Q: The target is a DUF4333 domain-containing protein from Actinomycetota: MTWSLKILATLILLSSCASGSNNLEFKVVEEAIPGVLLPDHPHLLTEVSCPEYVNGDLGTVFCTLQVAGKEISVSVIGPDMTNSFTVNPRIKIVKAIQLAQEVKRRLDDDLGVENKIECAPEIRVAHPGELFECEIIDQNGGLHYLQTKIIDFDGSFEIIG

The starting design is a 63-residue minibinder: MSSEEEEVEEELKKLSNSELIELALEFWRNHSITVRFGKFRPSKYDSKLIKRELVEMFKERRQ

Modelled complex:
Amino acid sequence: MTWSLKILATLILLSSCASGSNNLEFKVVEEAIPGVLLPDHPHLLTEVSCPEYVNGDLGTVFCTLQVAGKEISVSVIGPDMTNSFTVNPRIKIVKAIQLAQEVKRRLDDDLGVENKIECAPEIRVAHPGELFECEIIDQNGGLHYLQTKIIDFDGSFEIIG
Amino acid sequence: MSSEEEEVEEELKKLSNSELIELALEFWRNHSITVRFGKFRPSKYDSKLIKRELVEMFKERRQ
Repeated sequence: MTWSLKILATLILLSSCASGSNNLEFKVVEEAIPGVLLPDHPHLLTEVSCPEYVNGDLGTVFCTLQVAGKEISVSVIGPDMTNSFTVNPRIKIVKAIQLAQEVKRRLDDDLGVENKIECAPEIRVAHPGELFECEIIDQNGGLHYLQTKIIDFDGSFEIIG
Repeated sequence: MSSEEEEVEEELKKLSNSELIELALEFWRNHSITVRFGKFRPSKYDSKLIKRELVEMFKERRQ
């Protein structure tokens, strides 16, 4: 009966084989994605998960992450000759600052006056139906409100309320 | 400048900044204005047409 000693040796070998070097390489890519994709607000991207790859090569990799309460997929390409990664989200991330700038440009152009506009929340994923609430502060300090709704996956929006 | 444009500008001067903004917001809501980042939806409205419409809306509210 020769198989009882082999079972013990097999268990020891399996525990030593799993390892950290693949995890470190995947962890480096996962840790870099927020700063590449959203350099102004990397903390808004969480739970970054990339698939494991056997030899550590990076071709095109599809990772997932959480942003604004939604899971999105990103493609990661690289590194290039400058050791840079390219990260492309499959769905646009819309920033309130950029949306407010577009509303401001339009309001100022139509009226020929200058106004201050702030919108919230700070970020939305560009799913149709997602809302921003905006506050307009006029030149006399008066407050006005409008609401916007995202209408496509490119982040186009309508002014609704 | 045409005399129509001068009349519209004179009527607009009667509005406070707050009234002007509220009329513009109502105009945008009524016309379903779509905005694309880095591109605007082709506007059927230039500044002159918008100002004329705001004046008409203002006159209707005075009744």

Where do they meet?

A: The binder's second helix and following loop cover the target's Q98–L111 helix and neighbouring strands, including H144 and F157–G161. All structures and outcomes here are computed, not measured. Each mutant is compared with the parent, the best design so far. Changed residues are always the binder's, and their partners the target's.

Q: Binder R36 forms a salt bridge with target D152. Is it true that R36->A would leave binding unaffected?

A: Yes, essentially unaffected in the prediction, so the starting design remains the parent. Alanine only grazes E102 and S156, suggesting the bridge contributes little.

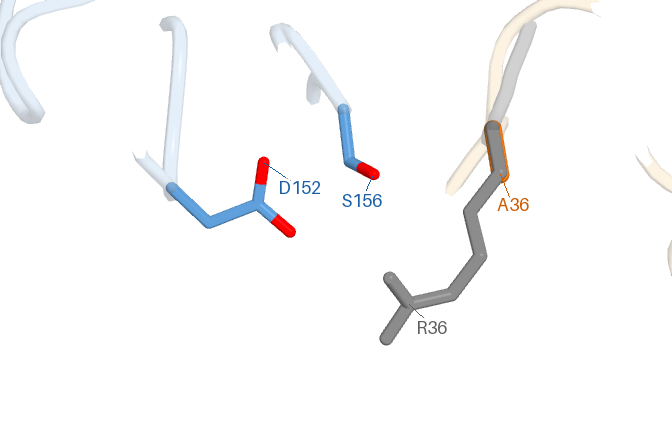
R36->A near target D152 and S156, with the old side chain gray, the new one orange and target residues blue. Only one of the repeated predictions is pictured each time, with dashes for its possible hydrogen bonds; some don't hold up in repeat predictions, and the text doesn't count them.

Q: F37 packs against V94, Q98, L99, E102, G155 and F157, and F40 against R105 and R106; G38 grazes E102, and S47 grazes D109 and D110. What's F37->N + G38->Y + F40->Y + S47->Y likely to do to binding?

A: Likely diminish it, and no reliable pose emerges. Putting polar asparagine in F37's partly hydrophobic niche is a plausible cause, though not isolated.

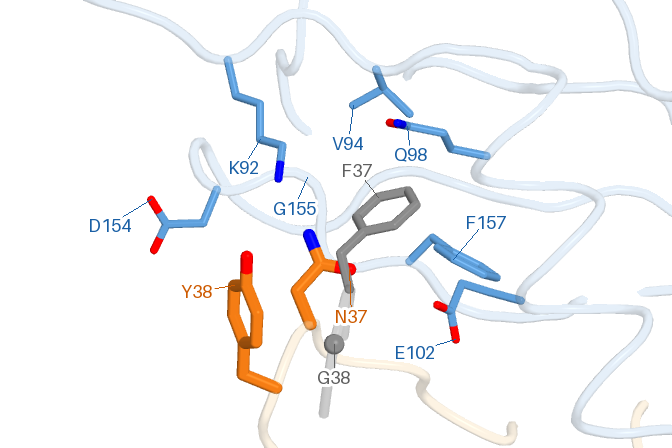
F37->N + G38->Y near target V94, Q98, E102 and F157.

Q: S32 brushes E158, and R36 pairs with D152. Is the interaction likely to be reinforced by S32->Q + R36->F?

A: No, likely left as is. Glutamine still just brushes E158, while phenylalanine rests on S156. The salt bridge again looks dispensable.

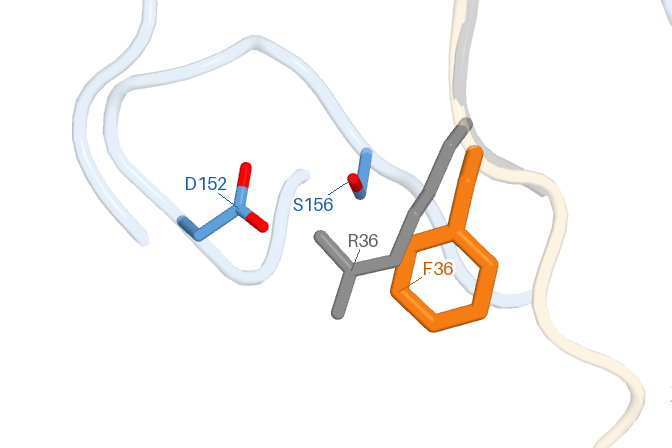
R36->F near target D152 and S156.

Q: W28 packs against R106, L107 and I159 and hydrogen-bonds to D110. Can I order W28->M without worrying about losing binding?

A: Yes, predicted binding holds steady. Methionine keeps only the packing against L107 and I159, so hydrophobic filling may suffice here.

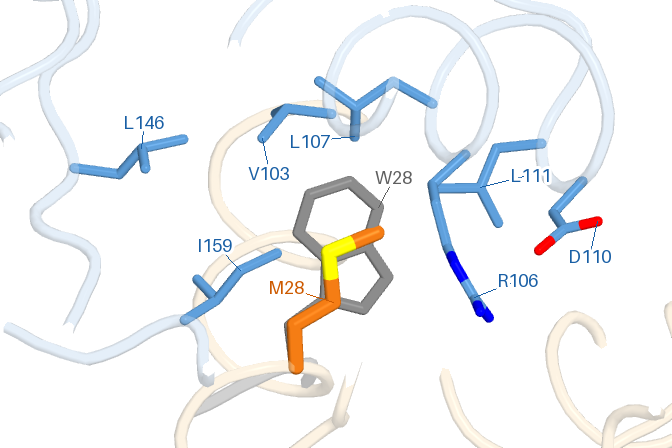
W28->M among target R106, L107, D110 and I159.

Q: I21 lies against D138 and H144, and R29 hydrogen-bonds to G161's backbone. How does I21->V + R29->K change affinity?

A: Probably leaves it unchanged. Valine retains H144, and lysine only skims I159–G161. Binder S18 gains a hydrogen bond to target D138, perhaps compensating.

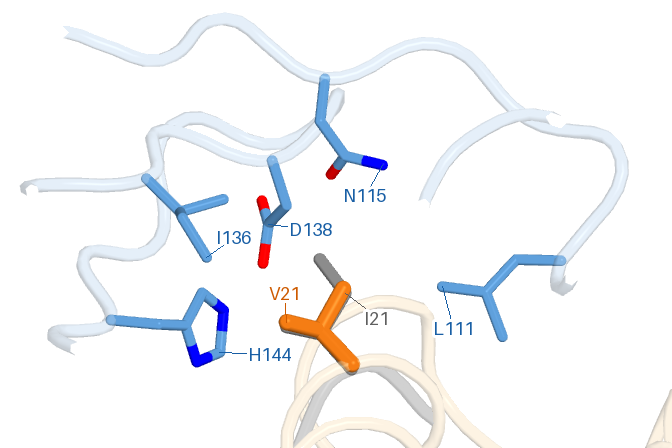
I21->V near target I136, D138 and H144.

Q: F40 rests on R105 and R106. Would you expect F40->L to destabilise the complex?

A: No, stability likely stays the same. Leucine finds no lasting contact, so the ring's packing appears peripheral.

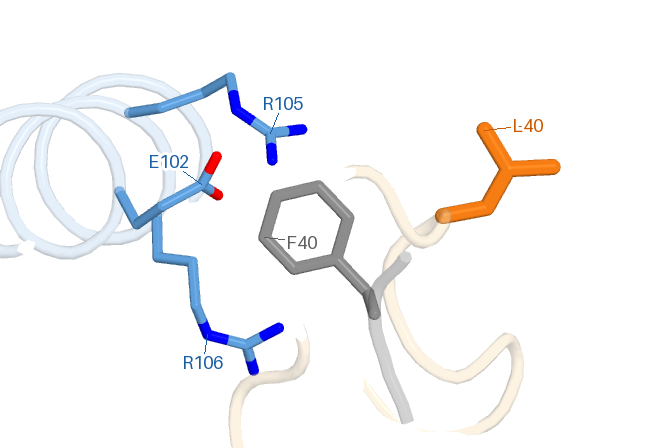
F40->L near target R105 and R106.

Q: N17 grazes Q139, and G38 grazes E102. Is it true that N17->D + G38->T would leave binding unaffected?

A: Yes, the prediction hardly moves. Aspartate skims V113, D138 and Q139, and threonine has no steady partner. Both positions seem to lie at the rim.

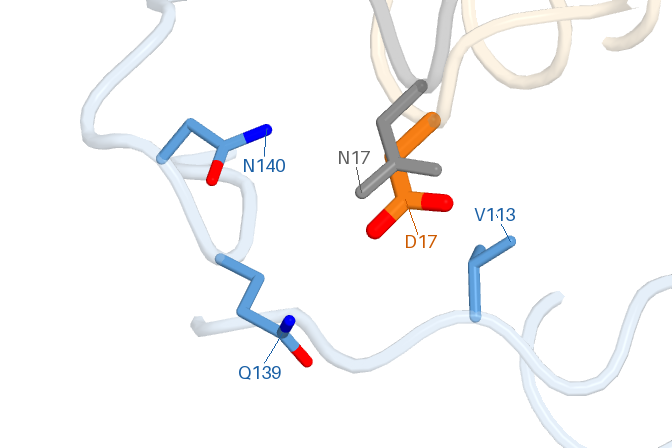
N17->D near target V113, Q139 and N140.

Q: What's I21->H, at the residue packing against D138 and H144, likely to do to binding?

A: Likely diminish it, with no dependable pose to inspect. Since valine is tolerated, this spot may prefer a compact aliphatic group to a polar ring.

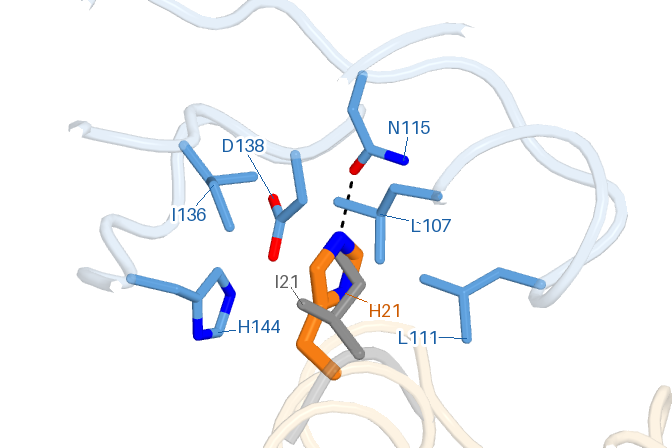
I21->H among target L111, I136, D138 and H144.

Q: I33 leans on R106 and makes a backbone hydrogen bond with I159. Is the interaction likely to be reinforced by I33->V?

A: No, likely left as is. Valine loses R106 but keeps the backbone bond, and binder S32 gains a hydrogen bond to target E158, possibly an even trade.

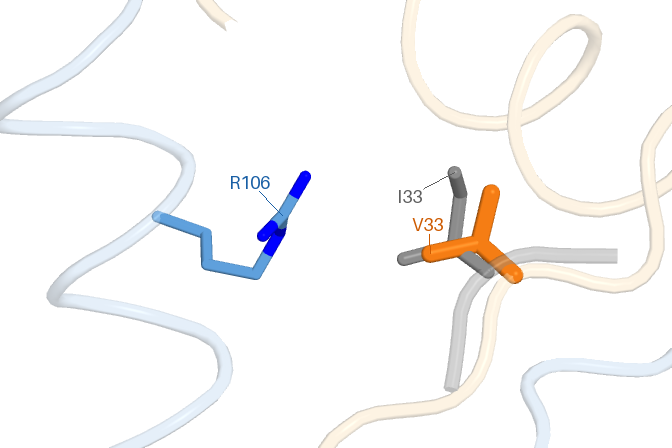
I33->V near target R106.

Q: Can I order R36->G, removing the side chain that pairs with D152, without worrying about losing binding?

A: Yes, binding is expected to hold. Glycine merely brushes S156. With alanine and phenylalanine also tolerated, this side chain seems to matter little.

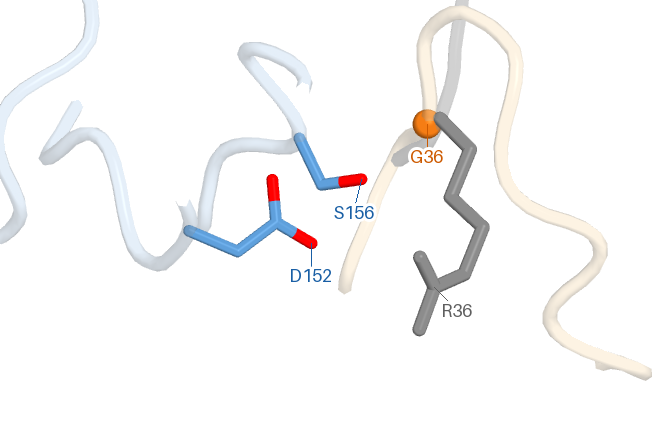
R36->G near target D152 and S156.

Q: E22 packs against and hydrogen-bonds to H144; S32 grazes E158, K51 grazes D110, and S43 has no steady partner. How does E22->Q + S32->H + S43->Y + K51->L change affinity?

A: Probably lowers it, and the pose becomes uncertain. Losing the acid beside H144 or the positive charge near D110 might hurt, but these changes can't be separated.

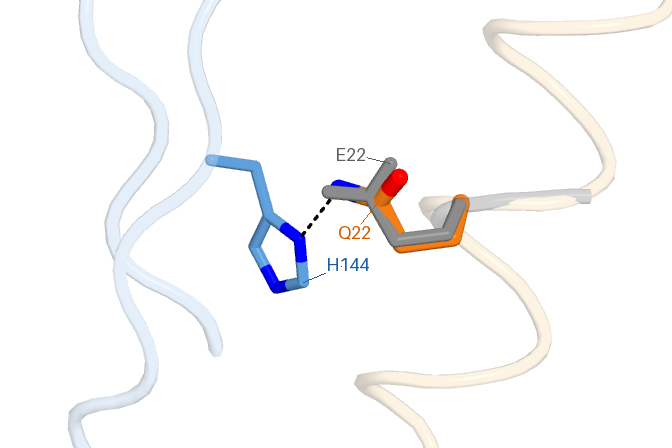
E22->Q beside target H144.

Q: N17 skims Q139, and F37 fills the niche around V94, L99 and F157. Would you expect N17->Q + F37->Y to destabilise the complex?

A: No, stability likely stays the same. Glutamine remains peripheral. Tyrosine packs against V94, Q98 and G155, and a hydrogen bond to Q98 may offset its lost contact with L99, E102 and F157.

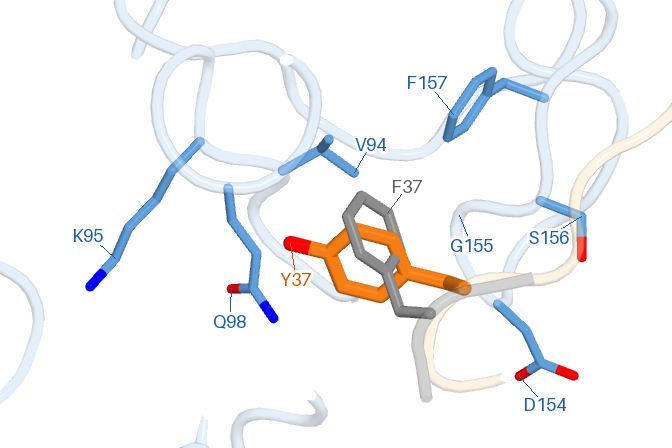
F37->Y near target V94, Q98, G155 and F157.

Q: V35 packs against F157 and bonds to its backbone; N17 grazes Q139, while S47 and I50 graze D110. Is it true that N17->S + V35->Y + S47->K + I50->H would leave binding unaffected?

A: Yes, as modelled. Tyrosine adds packing against E102, R106 and I159, and serine hydrogen-bonds to Q139, while lysine and histidine contribute little contact. Binder I33 loses its backbone bond to target I159, so gains and losses may cancel.

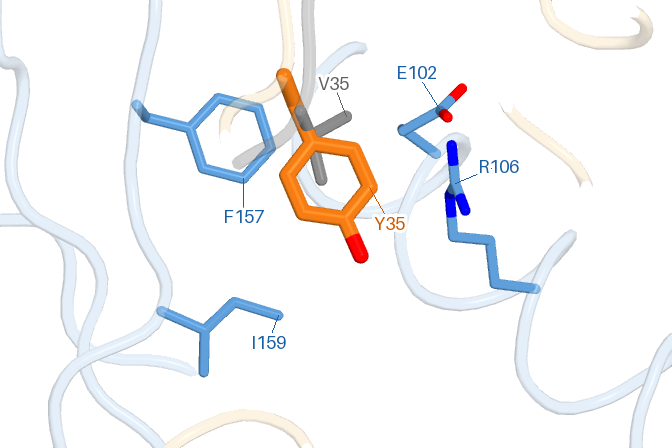
V35->Y among target E102, R106, F157 and I159.

Q: W28 contacts R106, L107, I159 and D110, while K51 only brushes D110. What's W28->Y + K51->R likely to do to binding?

A: Likely enhance it greatly, and this mutant becomes the parent. Tyrosine keeps L107, I159 and the hydrogen bond to D110. Arginine packs against D110 and hydrogen-bonds to D109's backbone, and binder Y45's backbone bonds to target R106. A slimmer ring and a longer cation may seat the binder better at this acidic helix end, though neither change is isolated.

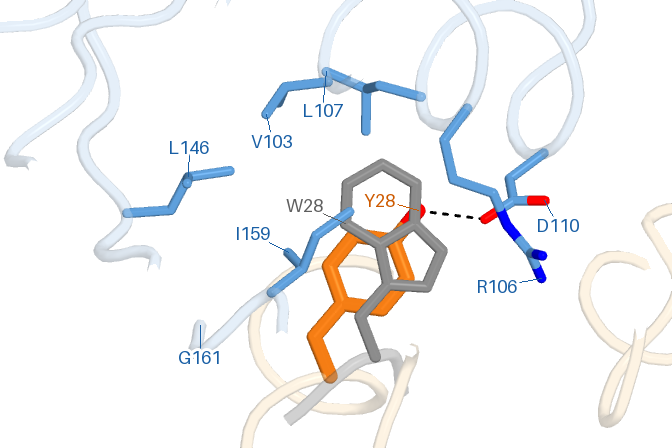
W28->Y among target R106, L107, D110 and I159.

Q: Y28 touches L107, I159 and D110, and S47 now hydrogen-bonds to D110 and D109's backbone. Is the interaction likely to be reinforced by Y28->H + S47->Y?

A: No, likely undermined. Histidine keeps I159 and the D110 bond but exchanges L107 for R106; Y47 packs against both aspartates without hydrogen-bonding. Either loss could matter: tryptophan, methionine and tyrosine at 28 all reach L107.

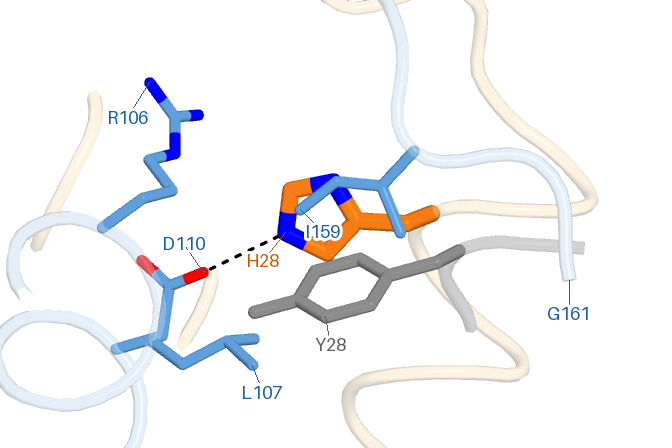
Y28->H among target R106, L107, D110 and I159.

Q: I21 now packs against L111, I136, D138 and H144, and R29 against G161. Can I order I21->S + R29->T without worrying about losing binding?

A: No, predicted binding drops sharply. Serine keeps only H144, and threonine just skims G161. Binder E22 and L25 also lose target H144 and I136, respectively. Given the histidine result, lost hydrophobic packing at 21 is the likelier cause, though R29->T may contribute.

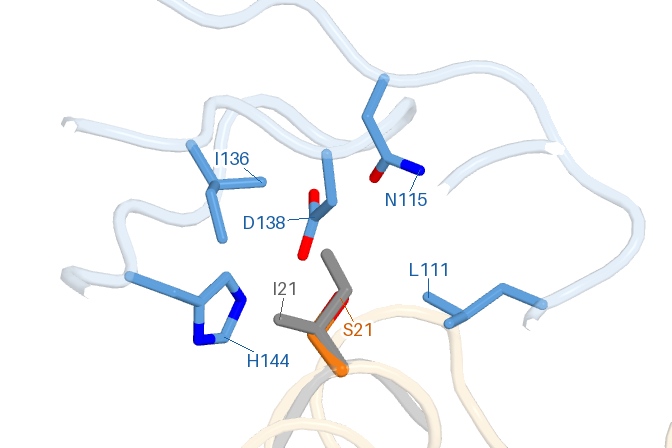
I21->S among target L111, I136, D138 and H144.

Q: I33 still touches R106 and bonds to I159's backbone. How does I33->V change affinity in this parent?

A: Probably raises it, and the change is carried forward. Valine again releases R106 and keeps the backbone bond, and binder S32 again bonds to target E158. This time binder T34 and V35 also pack against target I151 and R106, respectively. The same change is neutral in the starting design, so the smaller side chain may help the loop settle only in this background.

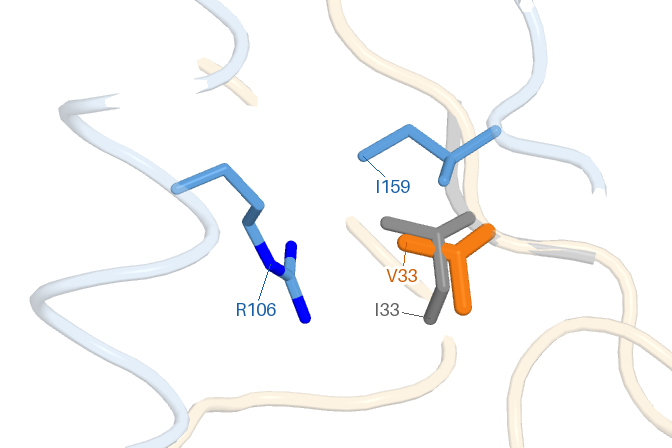
I33->V near target R106 and I159.

Q: S18 grazes D138 and H144; L25 packs against I136, L146 and G161; S32 hydrogen-bonds to E158; and V35 touches R106, F157 and I159. Would you expect S18->A + L25->I + S32->R + V35->F to destabilise the complex?

A: No, the complex is likely stabilised, making this the new parent. Alanine stays marginal, and isoleucine keeps I136 and L146. Arginine forms a salt bridge with E158, while phenylalanine extends the packing to E102 and V103, although binder V33 loses its backbone bond to target I159. Charge pairing and fuller packing plausibly help, but tyrosine at 35 brings no net gain in its own mutant, so the ring alone can't be credited.

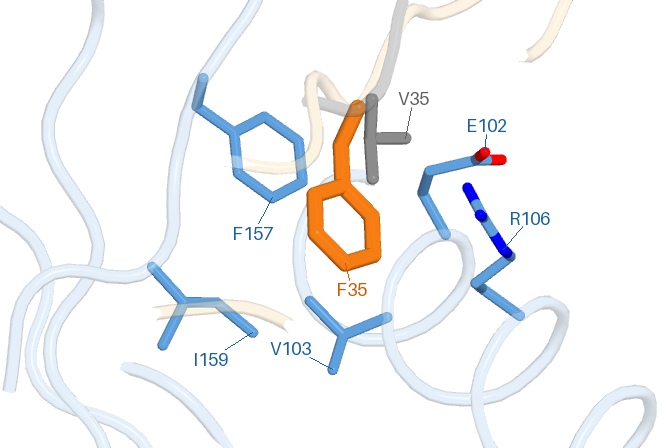
V35->F among target E102, V103, R106, F157 and I159.

Q: Which design is best overall?

A: That last mutant, carrying S18->A + L25->I + W28->Y + S32->R + I33->V + V35->F + K51->R. Its predicted binding is far better than the starting design's, with a confidently modelled interface: MSSEEEEVEEELKKLSNAELIELAIEFYRNHRVTFRFGKFRPSKYDSKLIRRELVEMFKERRQ

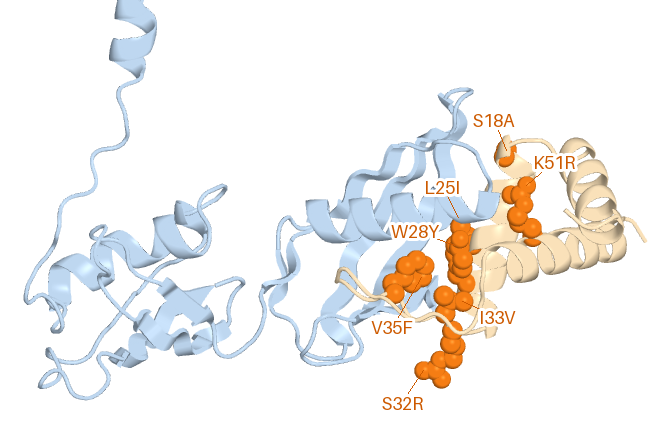
The final complex, with the target pale blue, the binder pale orange and side chains differing from the start as orange spheres.

Q: What does this target want from a binder?

A: The predictions favor a hydrophobic core: aliphatic side chains at binder 21 and 25 against target I136, H144 and L146, tyrosine at 28 reaching L107, I159 and D110, and aromatic rings at 35 and 37, with 35 bonded to F157's backbone. Valine at 33 helps in the improved background.

Around that core they favor polar partners: binder E22 for target H144, R32 for E158, and S47 and R51 at the helix end around D110. Much of this evidence comes from combined changes. Binder positions 17, 36 and 40 look tolerant.

Avoid polar residues at 21, and be wary of asparagine at 37, histidine at 28 and tyrosine at 47, each seen only alongside other changes in mutants predicted to bind worse.